Client: What are we starting from, and how does it sit?

Consultant: The target is the putative hydrogenase nickel incorporation protein HypA from Candidatus Nitrospira inopinata. The binder is a nanobody, numbered sequentially. Every structure and binding effect here is a computational prediction, not a measurement.

Client: The target sequence is MHELHLMKQVVKAVEAGLASSPGAKPLTVRLKVRLGSHMMEHEPSTIQTSFELAARGTRLEGATVEIRPFDGKGWCPRCRWDGTLEGAALCPRCGGTMLQGQEAPEVVVHEVVVEE

The starting nanobody is QVQLQESGGGTVQPGGSLKLSCSAAPEIISSIETMGWFRQAPGQEREFVAGIQLLIGILYYADSVKGRFTISRDNAMNAVYLQMNSVKAEDTAVYYCAARRSPGSIMRPSDVDYWGQGTQVTVSS

The predicted pose of the binder on its target:
Amino acid sequence: MHELHLMKQVVKAVEAGLASSPGAKPLTVRLKVRLGSHMMEHEPSTIQTSFELAARGTRLEGATVEIRPFDGKGWCPRCRWDGTLEGAALCPRCGGTMLQGQEAPEVVVHEVVVEE
Amino acid sequence: QVQLQESGGGTVQPGGSLKLSCSAAPEIISSIETMGWFRQAPGQEREFVAGIQLLIGILYYADSVKGRFTISRDNAMNAVYLQMNSVKAEDTAVYYCAARRSPGSIMRPSDVDYWGQGTQVTVSS
């Protein structure tokens, strides 16, 4: 239930990002999952099944998913990158506030490999 | 004024590896949505190699480099890299960093708003 809702949000985010690339076919979706989140308690096969269900009938149907953890010590929602910033809570790229801990998202899209 | 700066070019043996880097000047960092690499061999048109849309991390590769080259980005710095593995003689070219202000792919020279000056890669035995 929770996993499927998160994977539907992932699919929606990837499709929105591909709106400017209508001929692109997603091959691999690389996700980062926050350490200590409820999502990390599931077996990899459960997460894969949730993604496959969410991706049915979408541009992402048939794509593979890869998952790696991130520590949640810093996330820039504007620049979409995770980092550990020495003594600072501001993004070095945009100057915006970095989200930390439970304020960081549970799952983020890291990369999408596409083909034309 | 240099807006994109390439580095890392040089001579490499067939089957070897080389890593190219490109950094964007501070004054254009906030306006760039997509970066990538093109290459041009003597007597050839400039051809797409690899690209990345920076916000979401959408990665594109030319068929000729799939599985051998990897594009990546620096999360803390506005830079992109091209890791070239298993290089072949046909990879010999001047490699150009390219950037686009609009969202979308950077697969054609007409998509490019900023060009680097180029860095030579030579694959020779």

Consultant: The binder's CDR2 runs along a target strand, G57 and L59 hydrogen-bonding backbone to backbone with target V112 and V114. Binder I58 rests against the target helix at G17 and L18, framework K66 forms a salt bridge with target E115, and CDR3 reaches target S20 and E116.

Client: Besides pairing with that strand, binder L59 lies against target E111 and V113. Does L59→R weaken binding?

Consultant: Yes, it is predicted to be far weaker, with no reliable pose. Arginine probably suits the greasy surface of V113 poorly, despite the acidic E111 nearby.

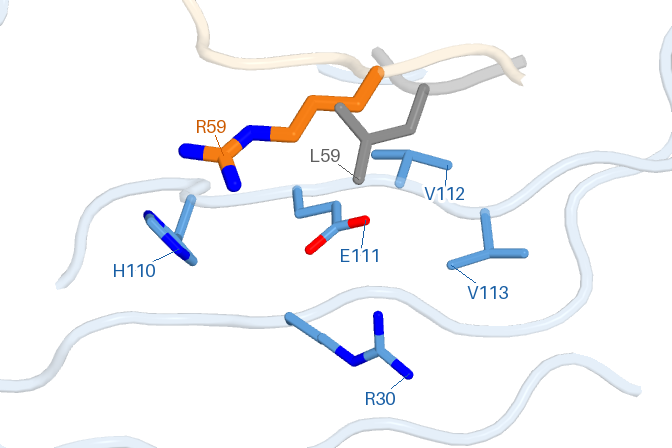
L59→R near target E111 and V113, with the old side chain gray, the new one orange and target residues blue. These views use one predicted model apiece and draw its polar contacts as dashes; a bond that most other predictions lack is treated as absent in the text.

Client: CDR3's P103 grazes target S20. Is P103→N tolerated?

Consultant: Yes, predicted affinity is about unchanged. Asparagine also just brushes S20, so little seems to depend on this side chain.

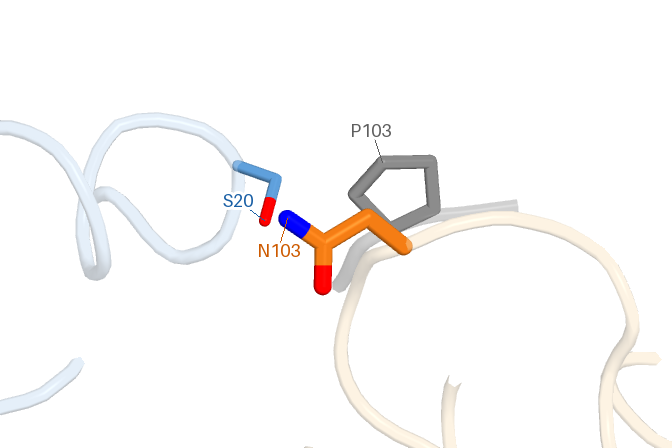
P103→N beside target S20.

Client: CDR2's I56 lightly touches target A13, G17, R80 and V109 to E111. True or false: I56→L binds less tightly.

Consultant: False; it is predicted to bind more tightly and becomes the reference. Leucine settles against target V109, perhaps because branching farther from the backbone fits better. Binder I32 and M77 pick up target R93 as N78 releases it, and binder A76 meets target P92.

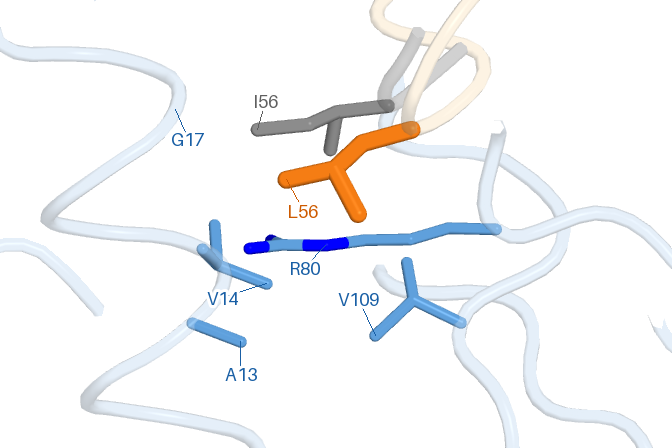
I56→L among target A13, G17, R80 and V109.

Client: Binder I58 contacts target G17, L18, V112 and V114, while CDR3's S105 hydrogen-bonds through backbone to target S21. Would I58→L with S105→Q improve our hit?

Consultant: No, it's a predicted setback. L58 keeps only L18 and V112, Q105 lies against target E116, and binder Q53 loses its bond to S21. Leucine may fill the space between helix and strand less well, but either mutation could be responsible.

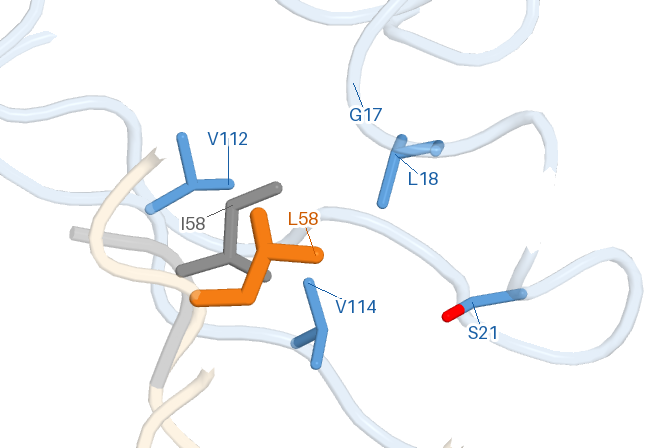
I58→L near target G17, L18, V112 and V114.

Client: CDR2's Y60 hydrogen-bonds to target S21 and covers V114 and E116; binder P103 skims target S20. Is binding impaired by Y60→D with P103→L?

Consultant: Yes, severely in the model, which cannot place this mutant reliably. I suspect aspartate, which removes nonpolar cover from V114 and brings negative charge near E116, though it isn't isolated.

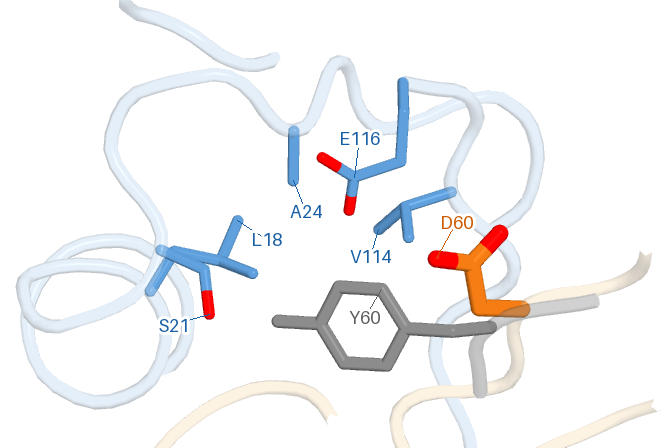
Y60→D near target S21, V114 and E116.

Client: Characterise L59→F with Y60→W, at the neighbours spanning target E111, V113, V114 and E116.

Consultant: Strongly unfavourable for predicted binding, and no dependable pose emerges. Either larger ring might crowd the strand pairing.

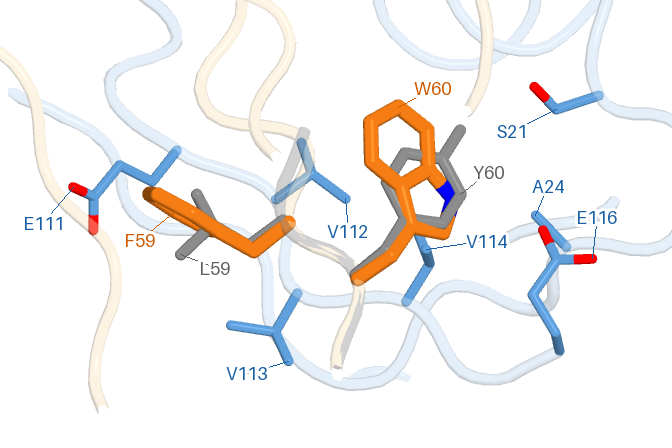
L59→F and Y60→W, laid onto the earlier design's pose, along target E111 to V114.

Client: Does S105→V alone, at the residue bonded to target S21, make a weaker binder?

Consultant: Yes, it is predicted to be weaker. Valine only grazes S21, binder Q53 and Y60 lose their bonds to it, and binder I32 lets go of target R93. The polar network around S21 appears disturbed.

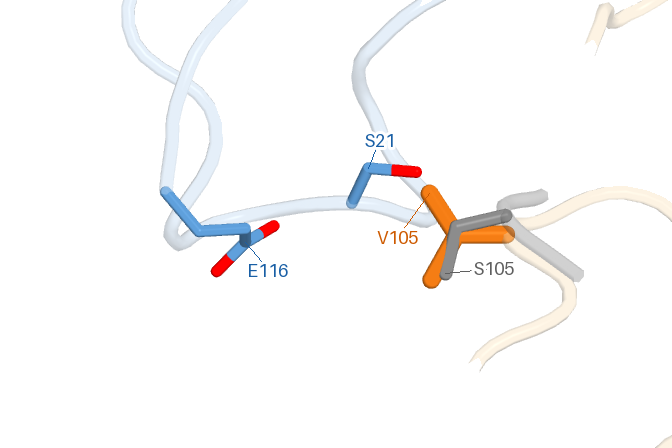
S105→V near target S21 and E116.

Client: CDR1's E33 has no lasting target contact, while I58 sits between the target's helix and strand. Is E33→D with I58→W tolerated?

Consultant: No, predicted affinity falls sharply and the pose becomes uncertain. Tryptophan is plausibly too big for that space, though E33→D may contribute.

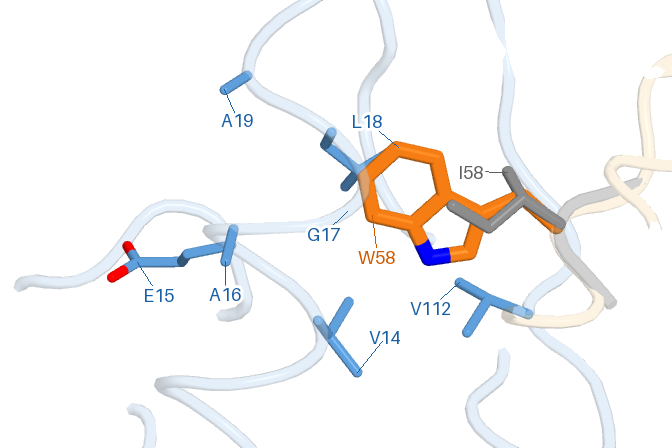
I58→W, laid onto the earlier design's pose, near target G17, L18 and V112.

Client: CDR2's L55 leans on target C79 and R80, and L56 on V109. True or false: L55→K with L56→I binds less tightly.

Consultant: True, by prediction. K55 makes a backbone hydrogen bond to R80 and I56 still reaches V109, but the binder's I32 and A76 contacts gained with L56 disappear. Undoing that mutation may explain the loss; lysine beside a positive arginine could add to it.

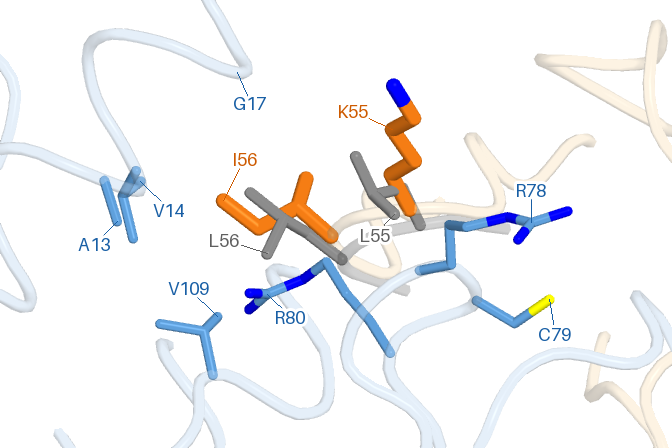
L55→K and L56→I near target C79, R80 and V109.

Client: Binder L56 touches target V109, and CDR3's M107 touches E116. Would swapping in L56→R with M107→V help?

Consultant: No, the model calls it a step back. R56 shifts to target G17, which binder I58 loses, and V107 makes no steady contact. Charge in a nonpolar spot and shorter reach are both plausible causes.

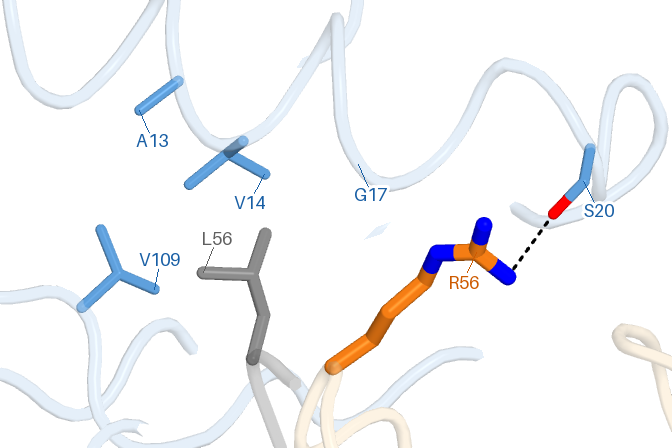
L56→R near target A13, G17 and V109.

Client: Binder G57 pairs with target V112, and Y60 contacts S21, V114 and E116. Is binding impaired by G57→I with Y60→E?

Consultant: Yes, heavily, by prediction, leaving no trustworthy pose. Isoleucine could obstruct the pairing, and glutamate could repel E116.

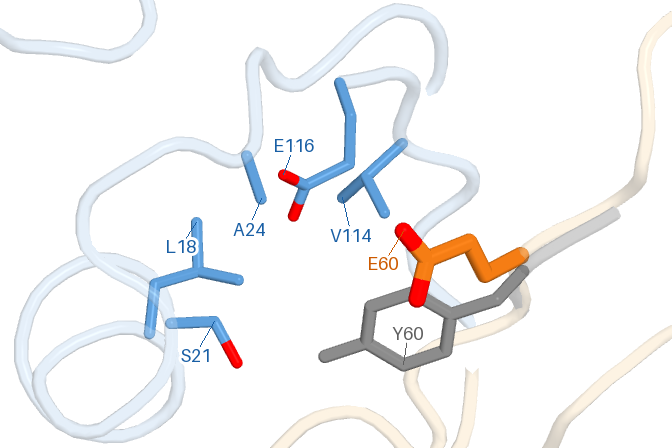
Y60→E near target S21, V114 and E116.

Client: Characterise G57→Y alone, at that same backbone contact with target V112.

Consultant: Very unfavourable: predicted binding suffers badly, with no convincing placement. This isolates position 57, which probably needs glycine's small size or backbone freedom.

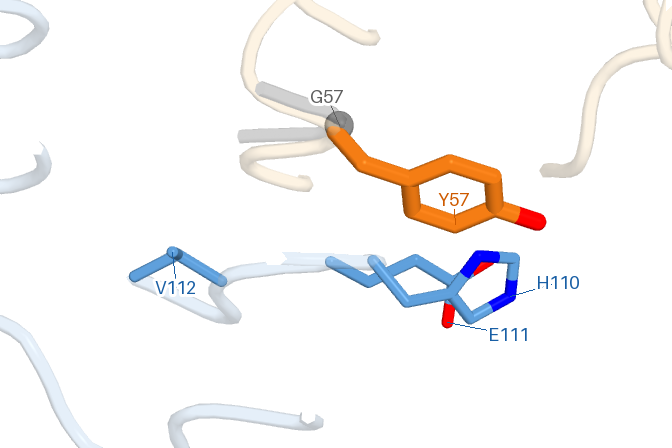
G57→Y, laid onto the earlier design's pose, beside target H110, E111 and V112.

Client: CDR2's L54 only brushes target R93. Does L54→F weaken binding?

Consultant: Yes, greatly in the prediction, and the binder finds no settled position. So slight a contact doesn't explain this; the ring might distort CDR2 itself.

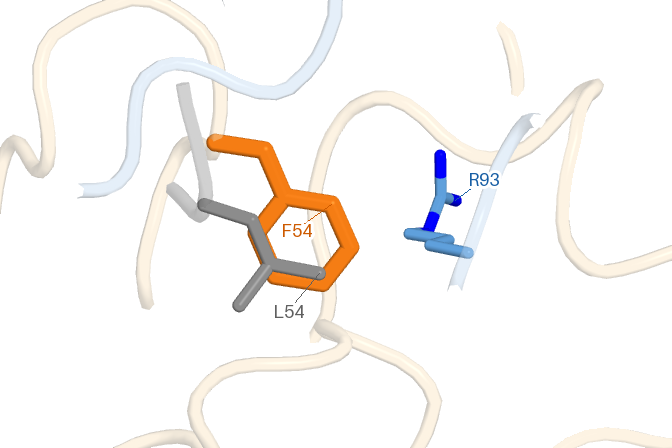
L54→F near target R93.

Client: Binder L59 lies on target E111 and V113, and CDR3's I106 makes no consistent contact. Is L59→I with I106→R tolerated?

Consultant: Yes, predicted affinity even improves, making this the reference. I59 keeps the side-chain contacts and backbone bonds, and R106 forms a salt bridge with target E116. Binder Y60 gains target E115, although it and Q53 lose their bonds to S21. The charge pair and isoleucine's liking for strands could both help; neither is isolated.

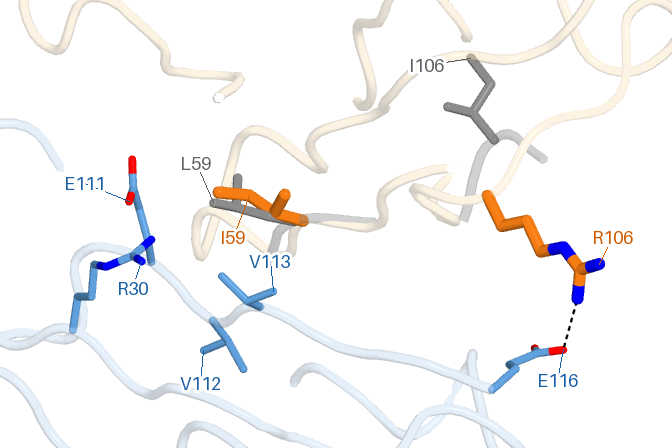
L59→I and I106→R near target E111, V113 and E116.

Client: Binder Y60 now covers target V114, E115 and E116, and S105 grazes V114. True or false: Y60→L with S105→V binds less tightly.

Consultant: False; binding is computed to be tighter, and this becomes the reference. L60 keeps those contacts, V105 brushes target S21 and V114, binder I58 regains target V112, and binder N75 bonds to target C79's backbone. S105→V alone hurt earlier, so leucine may supply the gain. But the S21 bonds it disrupted then are already gone, so valine may now be harmless or helpful.

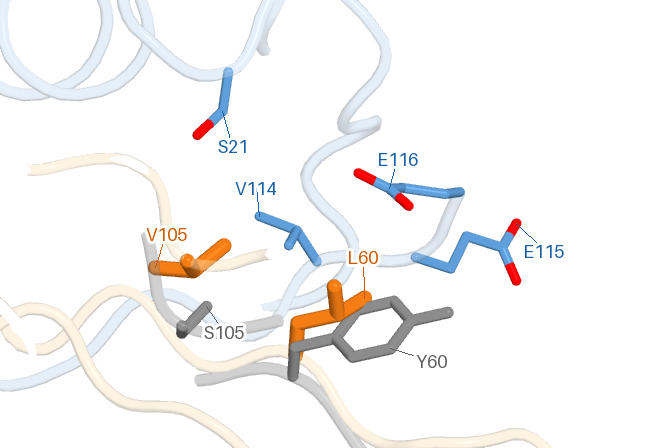
Y60→L and S105→V near target S21, V114, E115 and E116.

Client: CDR3's G104 lightly touches target S20 and S21. Would G104→F improve our hit?

Consultant: No, it's a large predicted setback. Phenylalanine presses against S20, but binder L56 loses target R80 and binder I58 loses V112. The ring may push CDR2 off its seat, or the loop may need glycine's flexibility.

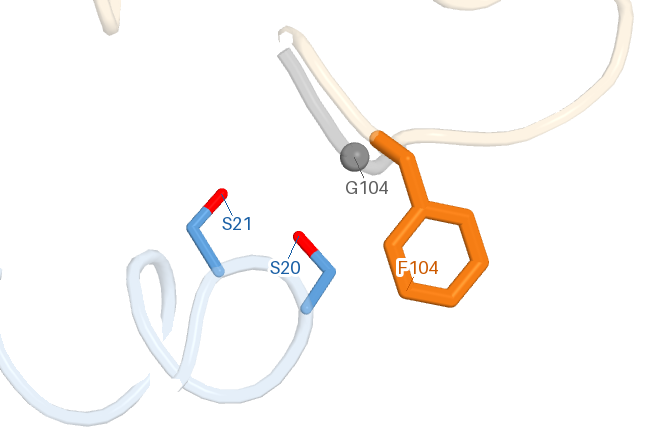
G104→F beside target S20 and S21.

Client: Binder L55 rests on target R80. Is binding impaired by L55→F?

Consultant: No, predicted binding is roughly preserved, and the reference stays. Phenylalanine also lies against R80, suggesting room for a ring, though binder L56 loses R80 and I58 loses target V112.

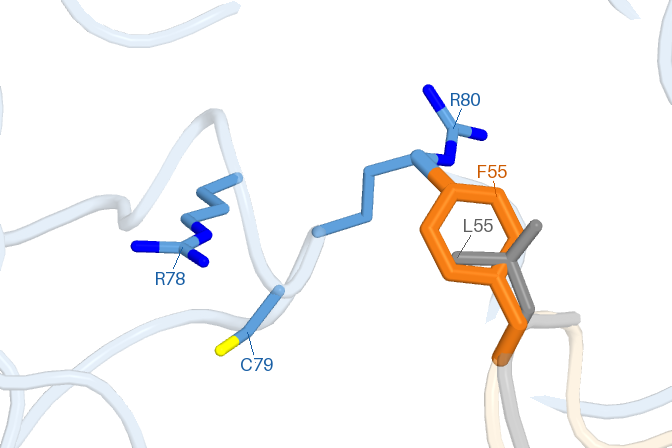
L55→F near target R78, C79 and R80.

Client: Which design is best overall?

Consultant: The one carrying I56→L, L59→I, Y60→L, S105→V and I106→R. It is predicted to bind far better than the start, with a confidently modelled interface.

Its sequence is QVQLQESGGGTVQPGGSLKLSCSAAPEIISSIETMGWFRQAPGQEREFVAGIQLLLGIILYADSVKGRFTISRDNAMNAVYLQMNSVKAEDTAVYYCAARRSPGVRMRPSDVDYWGQGTQVTVSS

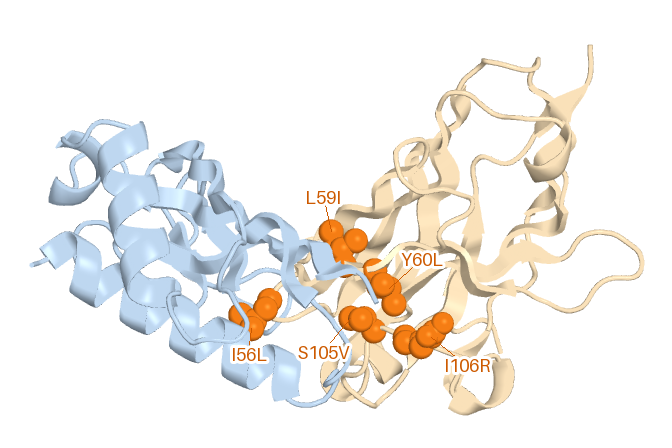
The final complex, with the target pale blue, the binder pale orange and side chains that differ from the start as orange spheres.

Client: What does this target want from a binder?

Consultant: The predictions favour CDR2 backbone pairing with target V112 and V114, surrounded by medium-sized nonpolar side chains. In the binder, that means L56 against target V109, glycine at 57, I58 between helix and strand, I59 over target V113 and L60 over V114. Positive K66 and R106 complement the target's acidic E115 and E116. Binder position 55 accepts leucine or phenylalanine, 103 accepts proline or asparagine, and valine at 105 appears to depend on its neighbours.

They argue against aromatic rings at binder positions 54, 57 and 104, and arginine at 59. Less certainly, because those mutations come in pairs, avoid large rings at 58 to 60, acids at 60 and positive charge at 55 or 56.